The target was a CENP-V/GFA domain-containing protein from Deinococcus, possibly a single domain of it: MNTPMIHWQGERMADWKPGLIRQEDGGTGHHYVCPCGCNRVYFAPHAVVSGSVETGDLTLTPSLFHNAPGCCGWHGWLRDGVFESVETAWHTRTW

The starting design was a 64-residue minibinder: MVKLIGADGNSFVFERGDLEYALQMPDGPSPDEIRRDAKAAAKFFDDPADRRAVESFVDEYLSR

Here is the predicted structure of the unmutated complex.
């Protein structure tokens, strides 16, 4: 599943959409709304490979994996402005 | 007020009212990296008490 990034420009929780993302002010890392649609907000300190939120082509490394207790389990990459899910991580767990 | 509702070695999940919020780091962060990233993550919250709570829950987790 691919979810395009959306520049987060002050949207309130009632208007959050999967893939909203902004750079954390004054530091490294990003806040984003989970691309799976669970509406959880994440902070991830993942390194920028290329691009930016403003240009819409951000690439981060390493992968993003929402596997903390109670989380949805979405696993994927942000590449060239698209949250790209990896099905393999889900298929390898037997839970 | 912000509550910690889940944690493992590289992620922390918080709740505040209807909001669910998570700090998600790459695998294997050092304690210093965790504290740094928790401080950055806490800036999501406007209320200084909530920001302090995020950092305190992370510190408490690291000391166990």
């Amino acid at each position: 599943m691919n979810t395009p990034m959306i520049h987060w420009q002050g949207e309130r929780m009632a208007d959050w959409k999967p893939g909203l993302i902004r750079q954390e002010d004054g530091g490294t890392g990003h806040h984003y709304v989970c691309p799976c649609g669970c509406n959880r907000v994440y902070f991830a300190p993942h390194a920028v490979v290329s691009g930016s939120v403003e240009t819409g082509d951000l690439t981060l490394t390493p992968s993003l994996f929402h596997n903390a207790p109670g989380c949805c389990g979405w696993h994927g990459w942000l590449r060239d402005g698209v949250f790209e899910s990896v099905e393999t991580a889900w298929h390898t767990r037997t839970w | 007020m912000v509550k910690l509702i889940g944690a493992d070695g590289n992620s922390f999940v918080f709740e505040r009212g209807d909001l669910e919020y998570a700090l998600q780091m790459p695998d294997g962060p050092s304690p210093d990296e965790i504290r740094r990233d928790a401080k950055a993550a806490a800036k999501f919250f406007d209320d200084p008490a909530d920001r302090r709570a995020v950092e305190s829950f992370v510190d408490e987790y690291l000391s166990r």

The site centred on a target strand, whose Val41 and Phe43 formed backbone hydrogen bonds with the binder's third strand. On one side, the target's Trp8, Met13, Trp16, His31, Val41 and Phe43 offered a largely nonpolar surface to that strand and the binder's first helix. The target's Arg40, Tyr42 and Phe65 met other side chains of the strand, while its Pro45 lay against the following binder loop. All structures and binding outcomes here are computational predictions, and none was measured.

## Step 1: E20R and A40E

Predicted binding under E20R and A40E was about preserved, and the starting design was kept. The binder's Glu20, on the third strand, had formed a salt bridge with target Arg40. Arginine put a like charge there but retained the side-chain contact and the backbone bond to target Val41. On the helix, Glu40 touched target Phe43 as alanine had. The salt bridge therefore seemed dispensable.

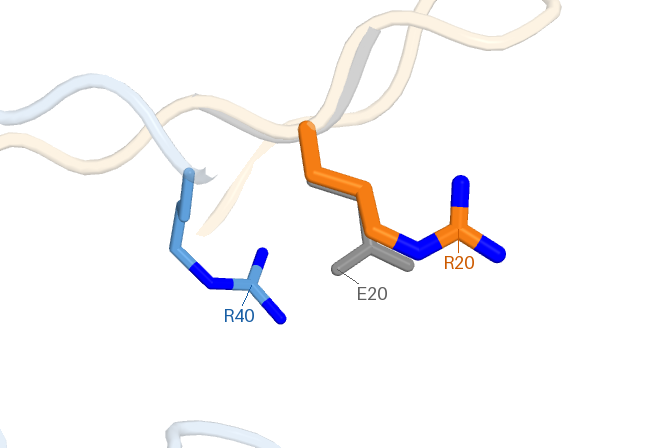
E20R beside target Arg40, with the old side chain gray, the new one orange and the target blue. In every panel, a dashed line is a polar contact in that particular model; the text counts only contacts that most of the models share.

## Step 2: S11Q and L19N

The S11Q and L19N variant was predicted to bind far more weakly than the starting design, and it could not be placed reliably. Binder Ser11, on the second strand, had only grazed target Ala68, whereas Leu19, on the third, had rested against target Met13 and Trp16. A polar amide facing those nonpolar groups was the likelier problem, though neither replacement was tried alone.

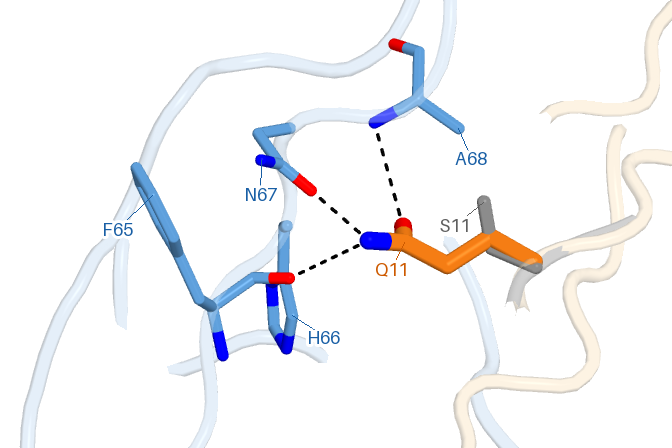
S11Q with target Phe65, His66, Asn67 and Ala68.

## Step 3: V13T and Q24V

With V13T and Q24V introduced, binding was expected to weaken. Binder position 13, on the second strand, remained marginal to the interface. Gln24, on the third, had reached target Tyr42, Phe65 and His66 and hydrogen-bonded to the Phe65 backbone. Valine kept the strand pairing and the Tyr42 contact but lost the rest, plausibly because it is short and lacks an amide.

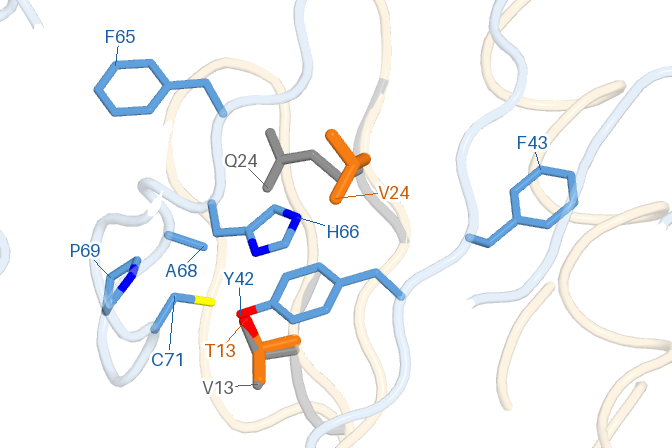
Q24V and V13T with target Tyr42, Phe65, His66, Ala68 and Cys71.

## Step 4: L19K and L23F

Per the model, L19K and L23F probably impaired recognition severely, leaving no dependable binding arrangement. Lysine brought a charge to where binder Leu19 had met target Met13 and Trp16. Further along the strand, phenylalanine added bulk where Leu23 had met target Phe43. Either change could have been responsible.

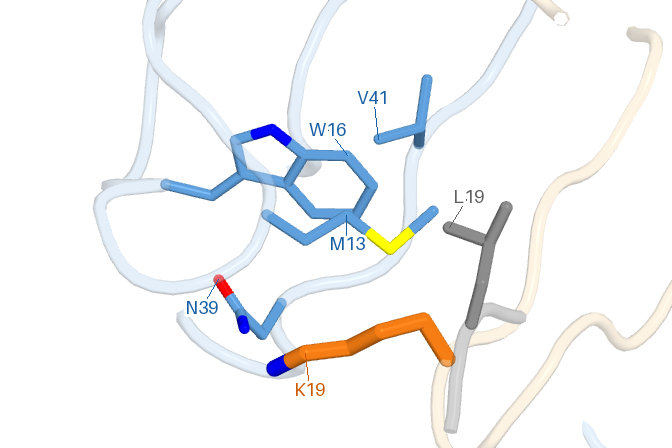
L19K with target Met13, Trp16, Asn39 and Val41.

## Step 5: P26Y and K43Y

P26Y and K43Y left the binder's predicted hold far looser, and its position uncertain. In the binder's loop, Pro26 had nestled against target Pro45, His46 and Pro62, while Lys43 on the helix had formed a salt bridge with target Glu24. Tyrosine supplies neither proline's backbone restraint nor lysine's charge, so either loss may have mattered.

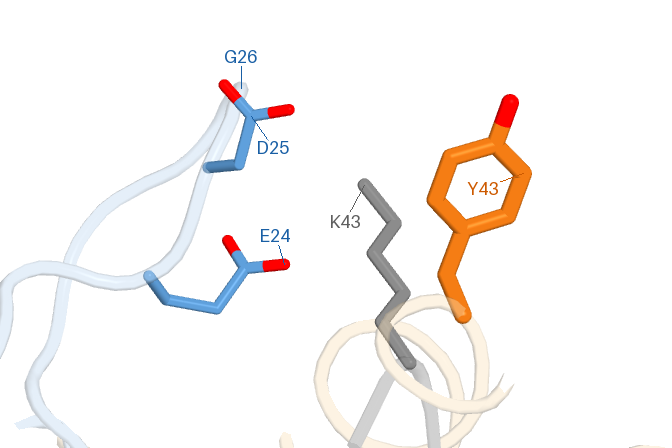
K43Y, overlaid on the earlier design's pose, with target Glu24, Asp25 and Gly26.

## Step 6: A22I and D46R

Engineered into the starting design, A22I and D46R tightened predicted binding, and this became the best design so far. On the binder's third strand, Ala22 had touched target Tyr42. Isoleucine extended to target Arg40 and Cys71 as well, keeping the backbone bonds to Val41 and Phe43. Its branched side chain suits a strand and probably filled spare room. Binder loop position 46 made no lasting target contact before or after, although an indirect contribution could not be excluded.

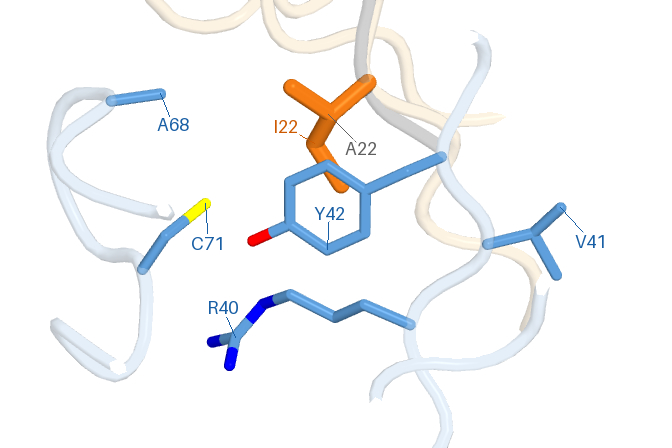
A22I with target Arg40, Val41, Tyr42, Ala68 and Cys71.

## Step 7: S11A and F44V

Computed binding under S11A and F44V was greatly impaired relative to the step 6 design, and no convincing complex emerged. Binder Ser11 had lain against target Ala68. Phe44, on the helix, had spanned target Trp8, Trp16, His31 and Val41, a largely aromatic pocket that valine was probably too small to fill.

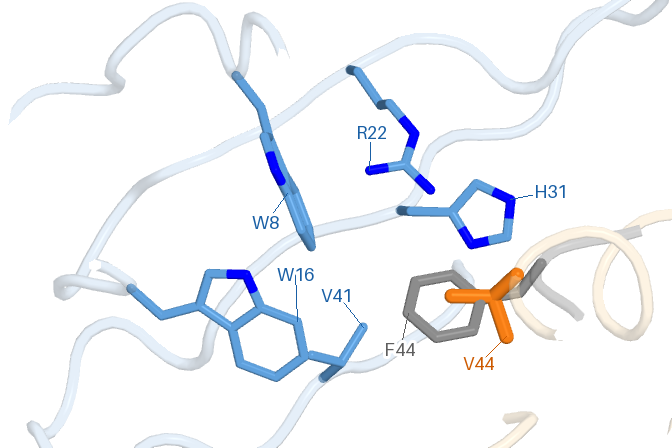
F44V with target Trp8, Trp16, Arg22, His31 and Val41.

## Step 8: M25V and F44V

The M25V and F44V variant was modelled as binding far more weakly than the best design so far, without a settled placement. Binder Met25 had contacted target Pro45 from the loop. Because F44V had now fared badly with different partners, suspicion fell on the missing aromatic ring, although it was never removed alone.

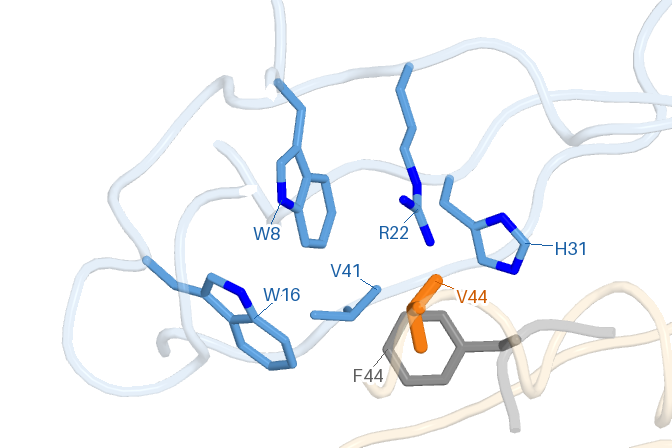
F44V among target Trp8, Trp16, Arg22, His31 and Val41.

## Step 9: Y21F and D37E

With Y21F and D37E introduced, binding was expected to stay about the same, and neither was kept. Binder Tyr21, on the third strand, had hydrogen-bonded to target His31. Phenylalanine lost that bond but still touched target His31 and Val41, and added Phe43. On the helix, Glu37 met target Pro45 as aspartate had. The tyrosine hydroxyl appeared unnecessary.

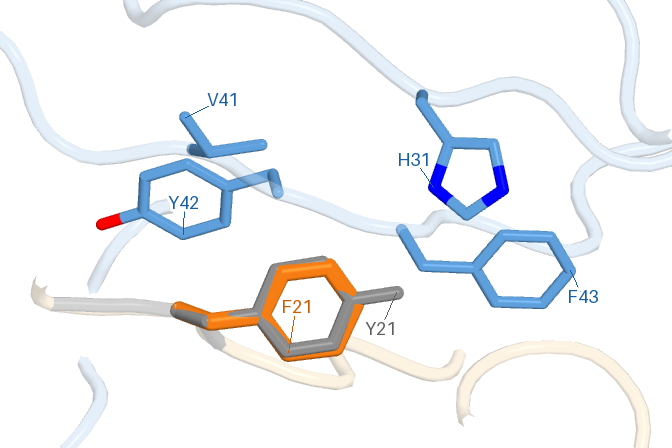
Y21F with target His31, Val41, Tyr42 and Phe43.

## Step 10: L19D and Q24E

According to the model, L19D and Q24E probably damaged recognition badly, and the new contacts could not be trusted. Binder Leu19 had covered target Met13, Trp16 and Val41, poor company for a carboxylate. In the best design so far, Gln24 hydrogen-bonded to target Asn67 and the Phe65 backbone. Glutamate has a similar shape but lacks the amide's donor group, which may have added to the cost.

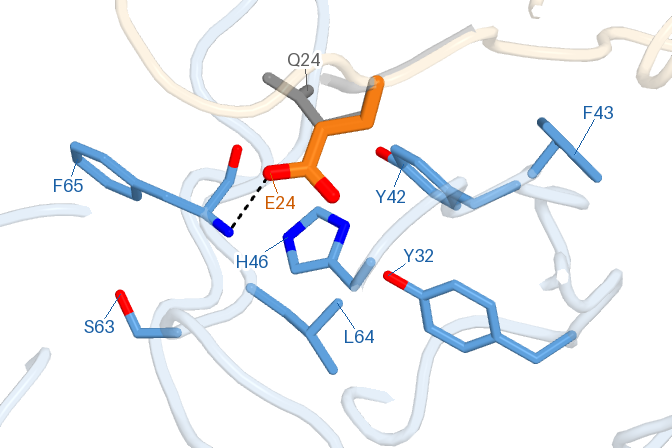
Q24E with target Tyr32, Tyr42, Phe43, His46 and Phe65.

## Step 11: E20W and D37I

E20W and D37I left the predicted hold much as it was, so the step 6 design stood. Binder Trp20 gave up the salt bridge but lay along target Arg40, Gly70 and Cys71. Ile37 kept target Pro45 and gained Phe43, while binder Ala40 and Lys43 lost touch with target Phe43 and Glu24, respectively. Gains and losses may have cancelled.

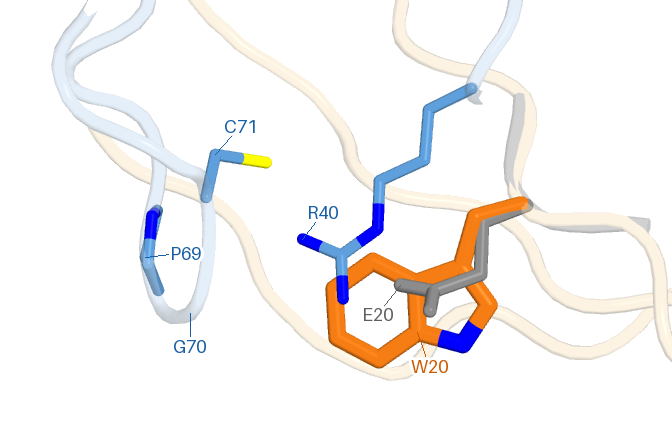
E20W with target Arg40, Pro69, Gly70 and Cys71.

## Step 12: Y21S and A40T

Built into the best design so far, Y21S and A40T sharply loosened predicted binding, with no reliable fit to inspect. Serine was probably too small and polar to replace binder Tyr21 against target His31 and Val41. Threonine, which suits helices less well than alanine, may also have disturbed the binder beside target Phe43.

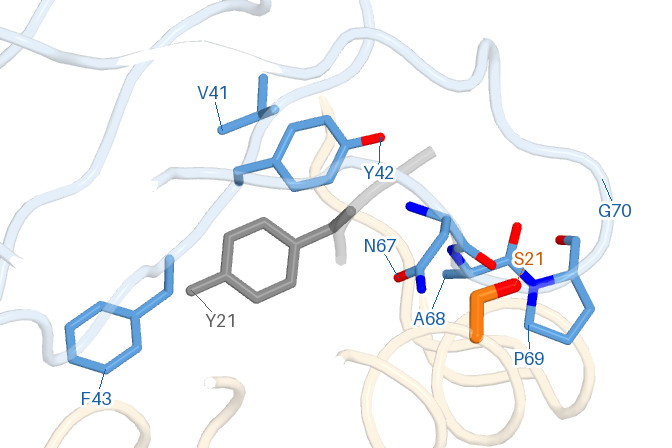
Y21S, overlaid on the earlier design's pose, with target Val41, Tyr42, Phe43 and Asn67 through Gly70.

## Step 13: I22M and L23Y

Modelled binding under I22M and L23Y was severely impaired, and the binder's placement was doubtful. Flexible methionine replaced binder Ile22, which had fitted against target Arg40, Tyr42 and Cys71. Tyrosine replaced Leu23 beside target Phe43. As in step 4, a ring at position 23 may have crowded the interface, but the accompanying replacement clouded that reading.

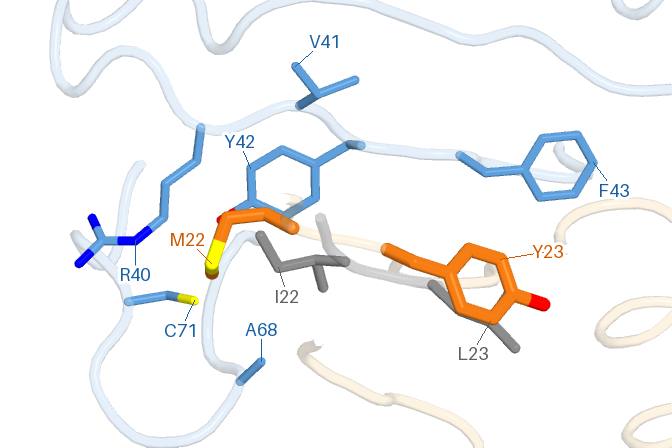
I22M and L23Y, overlaid on the earlier design's pose, with target Arg40, Tyr42, Phe43 and Cys71.

## Step 14: Y21W and M25V

The Y21W and M25V variant had weaker predicted binding than the best design so far. Binder Trp21 preserved the contacts with target His31 and Val41, including the hydrogen bond, but Val25 no longer reached target Pro45. Binder Gln24 exchanged its bond to target Asn67 for bonds to Tyr32 and the Phe43 backbone, and binder Ala40 lost target Phe43. The larger ring or the shorter loop side chain may have shifted the fit.

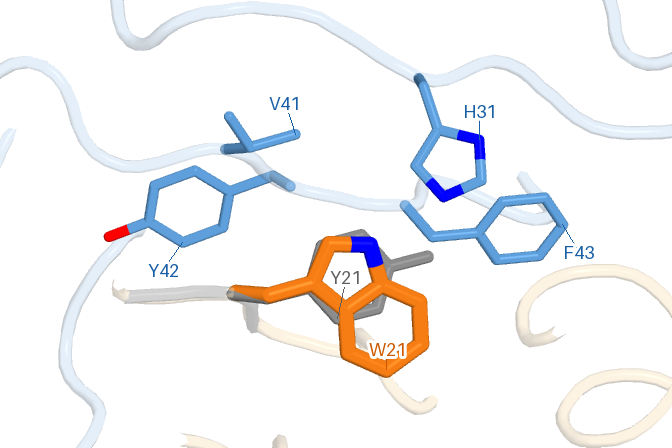
Y21W with target His31, Val41, Tyr42 and Phe43.

## Step 15: Y21V and L23Y

Once Y21V and L23Y were introduced, binding was expected to weaken greatly, and no credible arrangement was found. Valine offered less reach than binder Tyr21 toward target His31 and Val41. However, Tyr23, at the position facing target Phe43, had also been present in step 13, so valine could not take the blame alone.

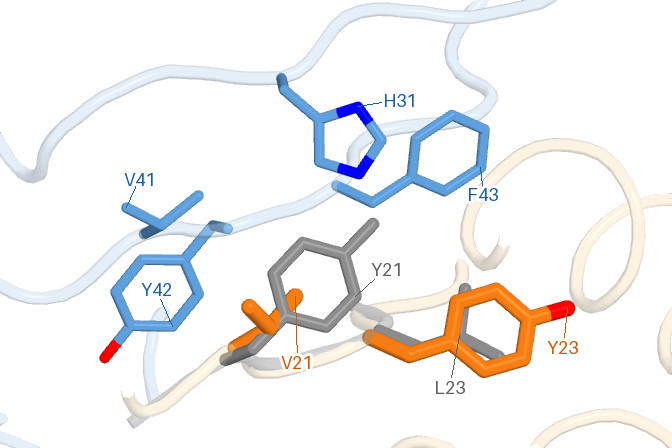
Y21V and L23Y with target His31, Val41, Tyr42 and Phe43.

## Step 16: Y21E and P26F

Per the model, Y21E and P26F probably caused a large loss of recognition, leaving the complex ill defined. Glutamate put a charge where binder Tyr21 had covered target Val41. Phenylalanine removed the compact binder proline beside target Pro45, His46 and Pro62, echoing step 5. Both were plausible causes.

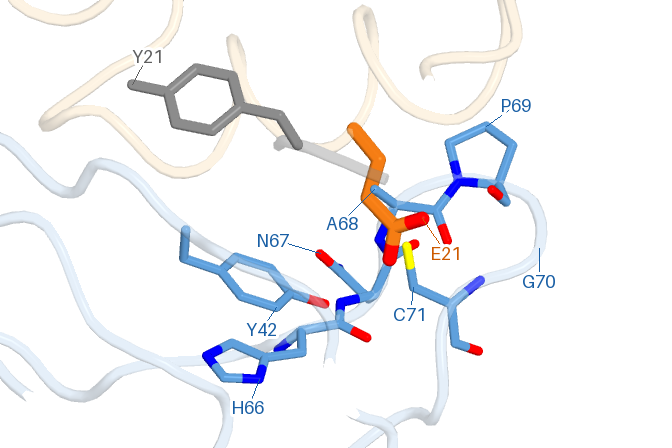
Y21E, overlaid on the earlier design's pose, with target Tyr42 and His66 through Cys71.

## Step 17: L23M and A41K

L23M and A41K left the computed hold far looser, with no trustworthy geometry. Binder Leu23 and Ala41 had both touched target Phe43, from the strand and the helix respectively. Methionine is a fairly conservative substitute, so a long, charged lysine in alanine's small space seemed the likelier difficulty.

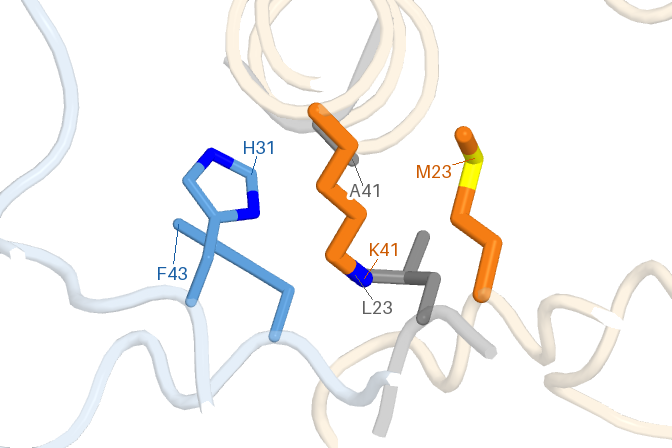
A41K and L23M with target His31 and Phe43.

## Step 18: Y21L and K43R

Engineered into the best design so far, Y21L and K43R tightened predicted binding, and both were kept. Binder Leu21 retained target Val41 but released His31, which now hydrogen-bonded to the backbone of binder Ala41. Arg43 lost lysine's contact with target Glu24 and merely brushed Asp25, while binder Leu23 lost target Phe43. Leucine may have let the helix settle against His31, but the contacts did not clearly explain the gain.

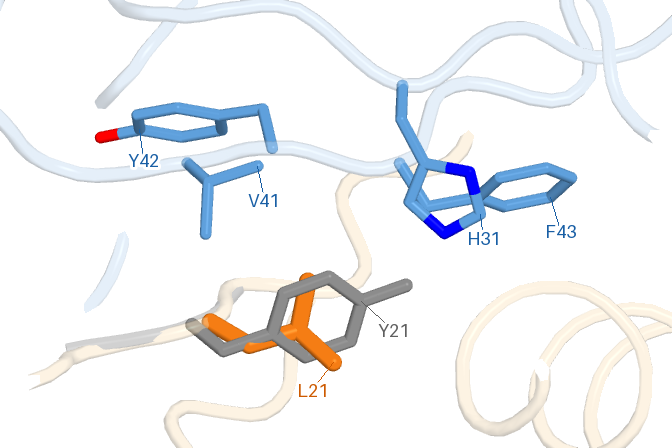
Y21L with target His31, Val41, Tyr42 and Phe43.

## The resulting design

The best design overall came from step 18: MVKLIGADGNSFVFERGDLELILQMPDGPSPDEIRRDAKAAARFFRDPADRRAVESFVDEYLSR

It carried Y21L, A22I, K43R and D46R. Its interface was modelled with confidence, and its predicted binding was far better than that of the starting design.

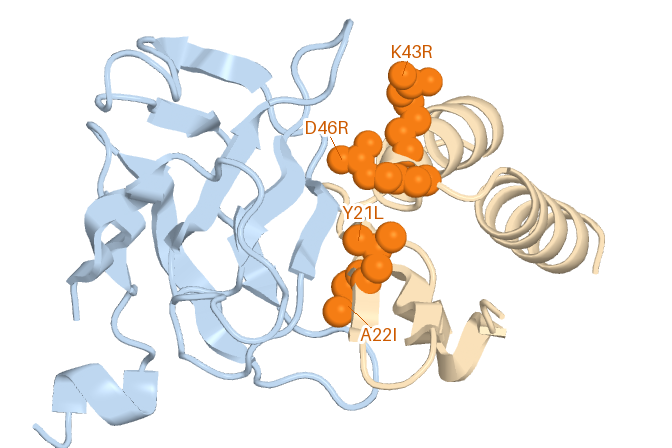
The whole final complex, with the target pale blue, the binder pale orange and side chains that differ from the start as orange spheres.

## What this target wants

The predictions favored a binder strand paired with target Val41 and Phe43 and furnished with medium-sized nonpolar side chains: Leu19 against target Met13 and Trp16, Leu21 against Val41, and Ile22 against Arg40, Tyr42 and Cys71. Beyond these, they favored binder Gln24 for hydrogen bonds to target Phe65 and Asn67, and binder Met25 and Pro26 beside target Pro45. From the helix, they favored a small Ala41 next to target Phe43 and an aromatic Phe44 by target Trp8 and Trp16. Binder positions 20 and 37 tolerated quite different chemistry, and neither the salt bridge at 20 nor the hydrogen bond at 21 appeared essential.

Because replacements came in pairs, each preference remains an inference. With that caution, the predictions argued against polar or charged residues at binder position 19, small or acidic ones at 21, aromatic rings at 23 or 26, loss of the amide at 24, lysine at 41, and valine at 25 or 44.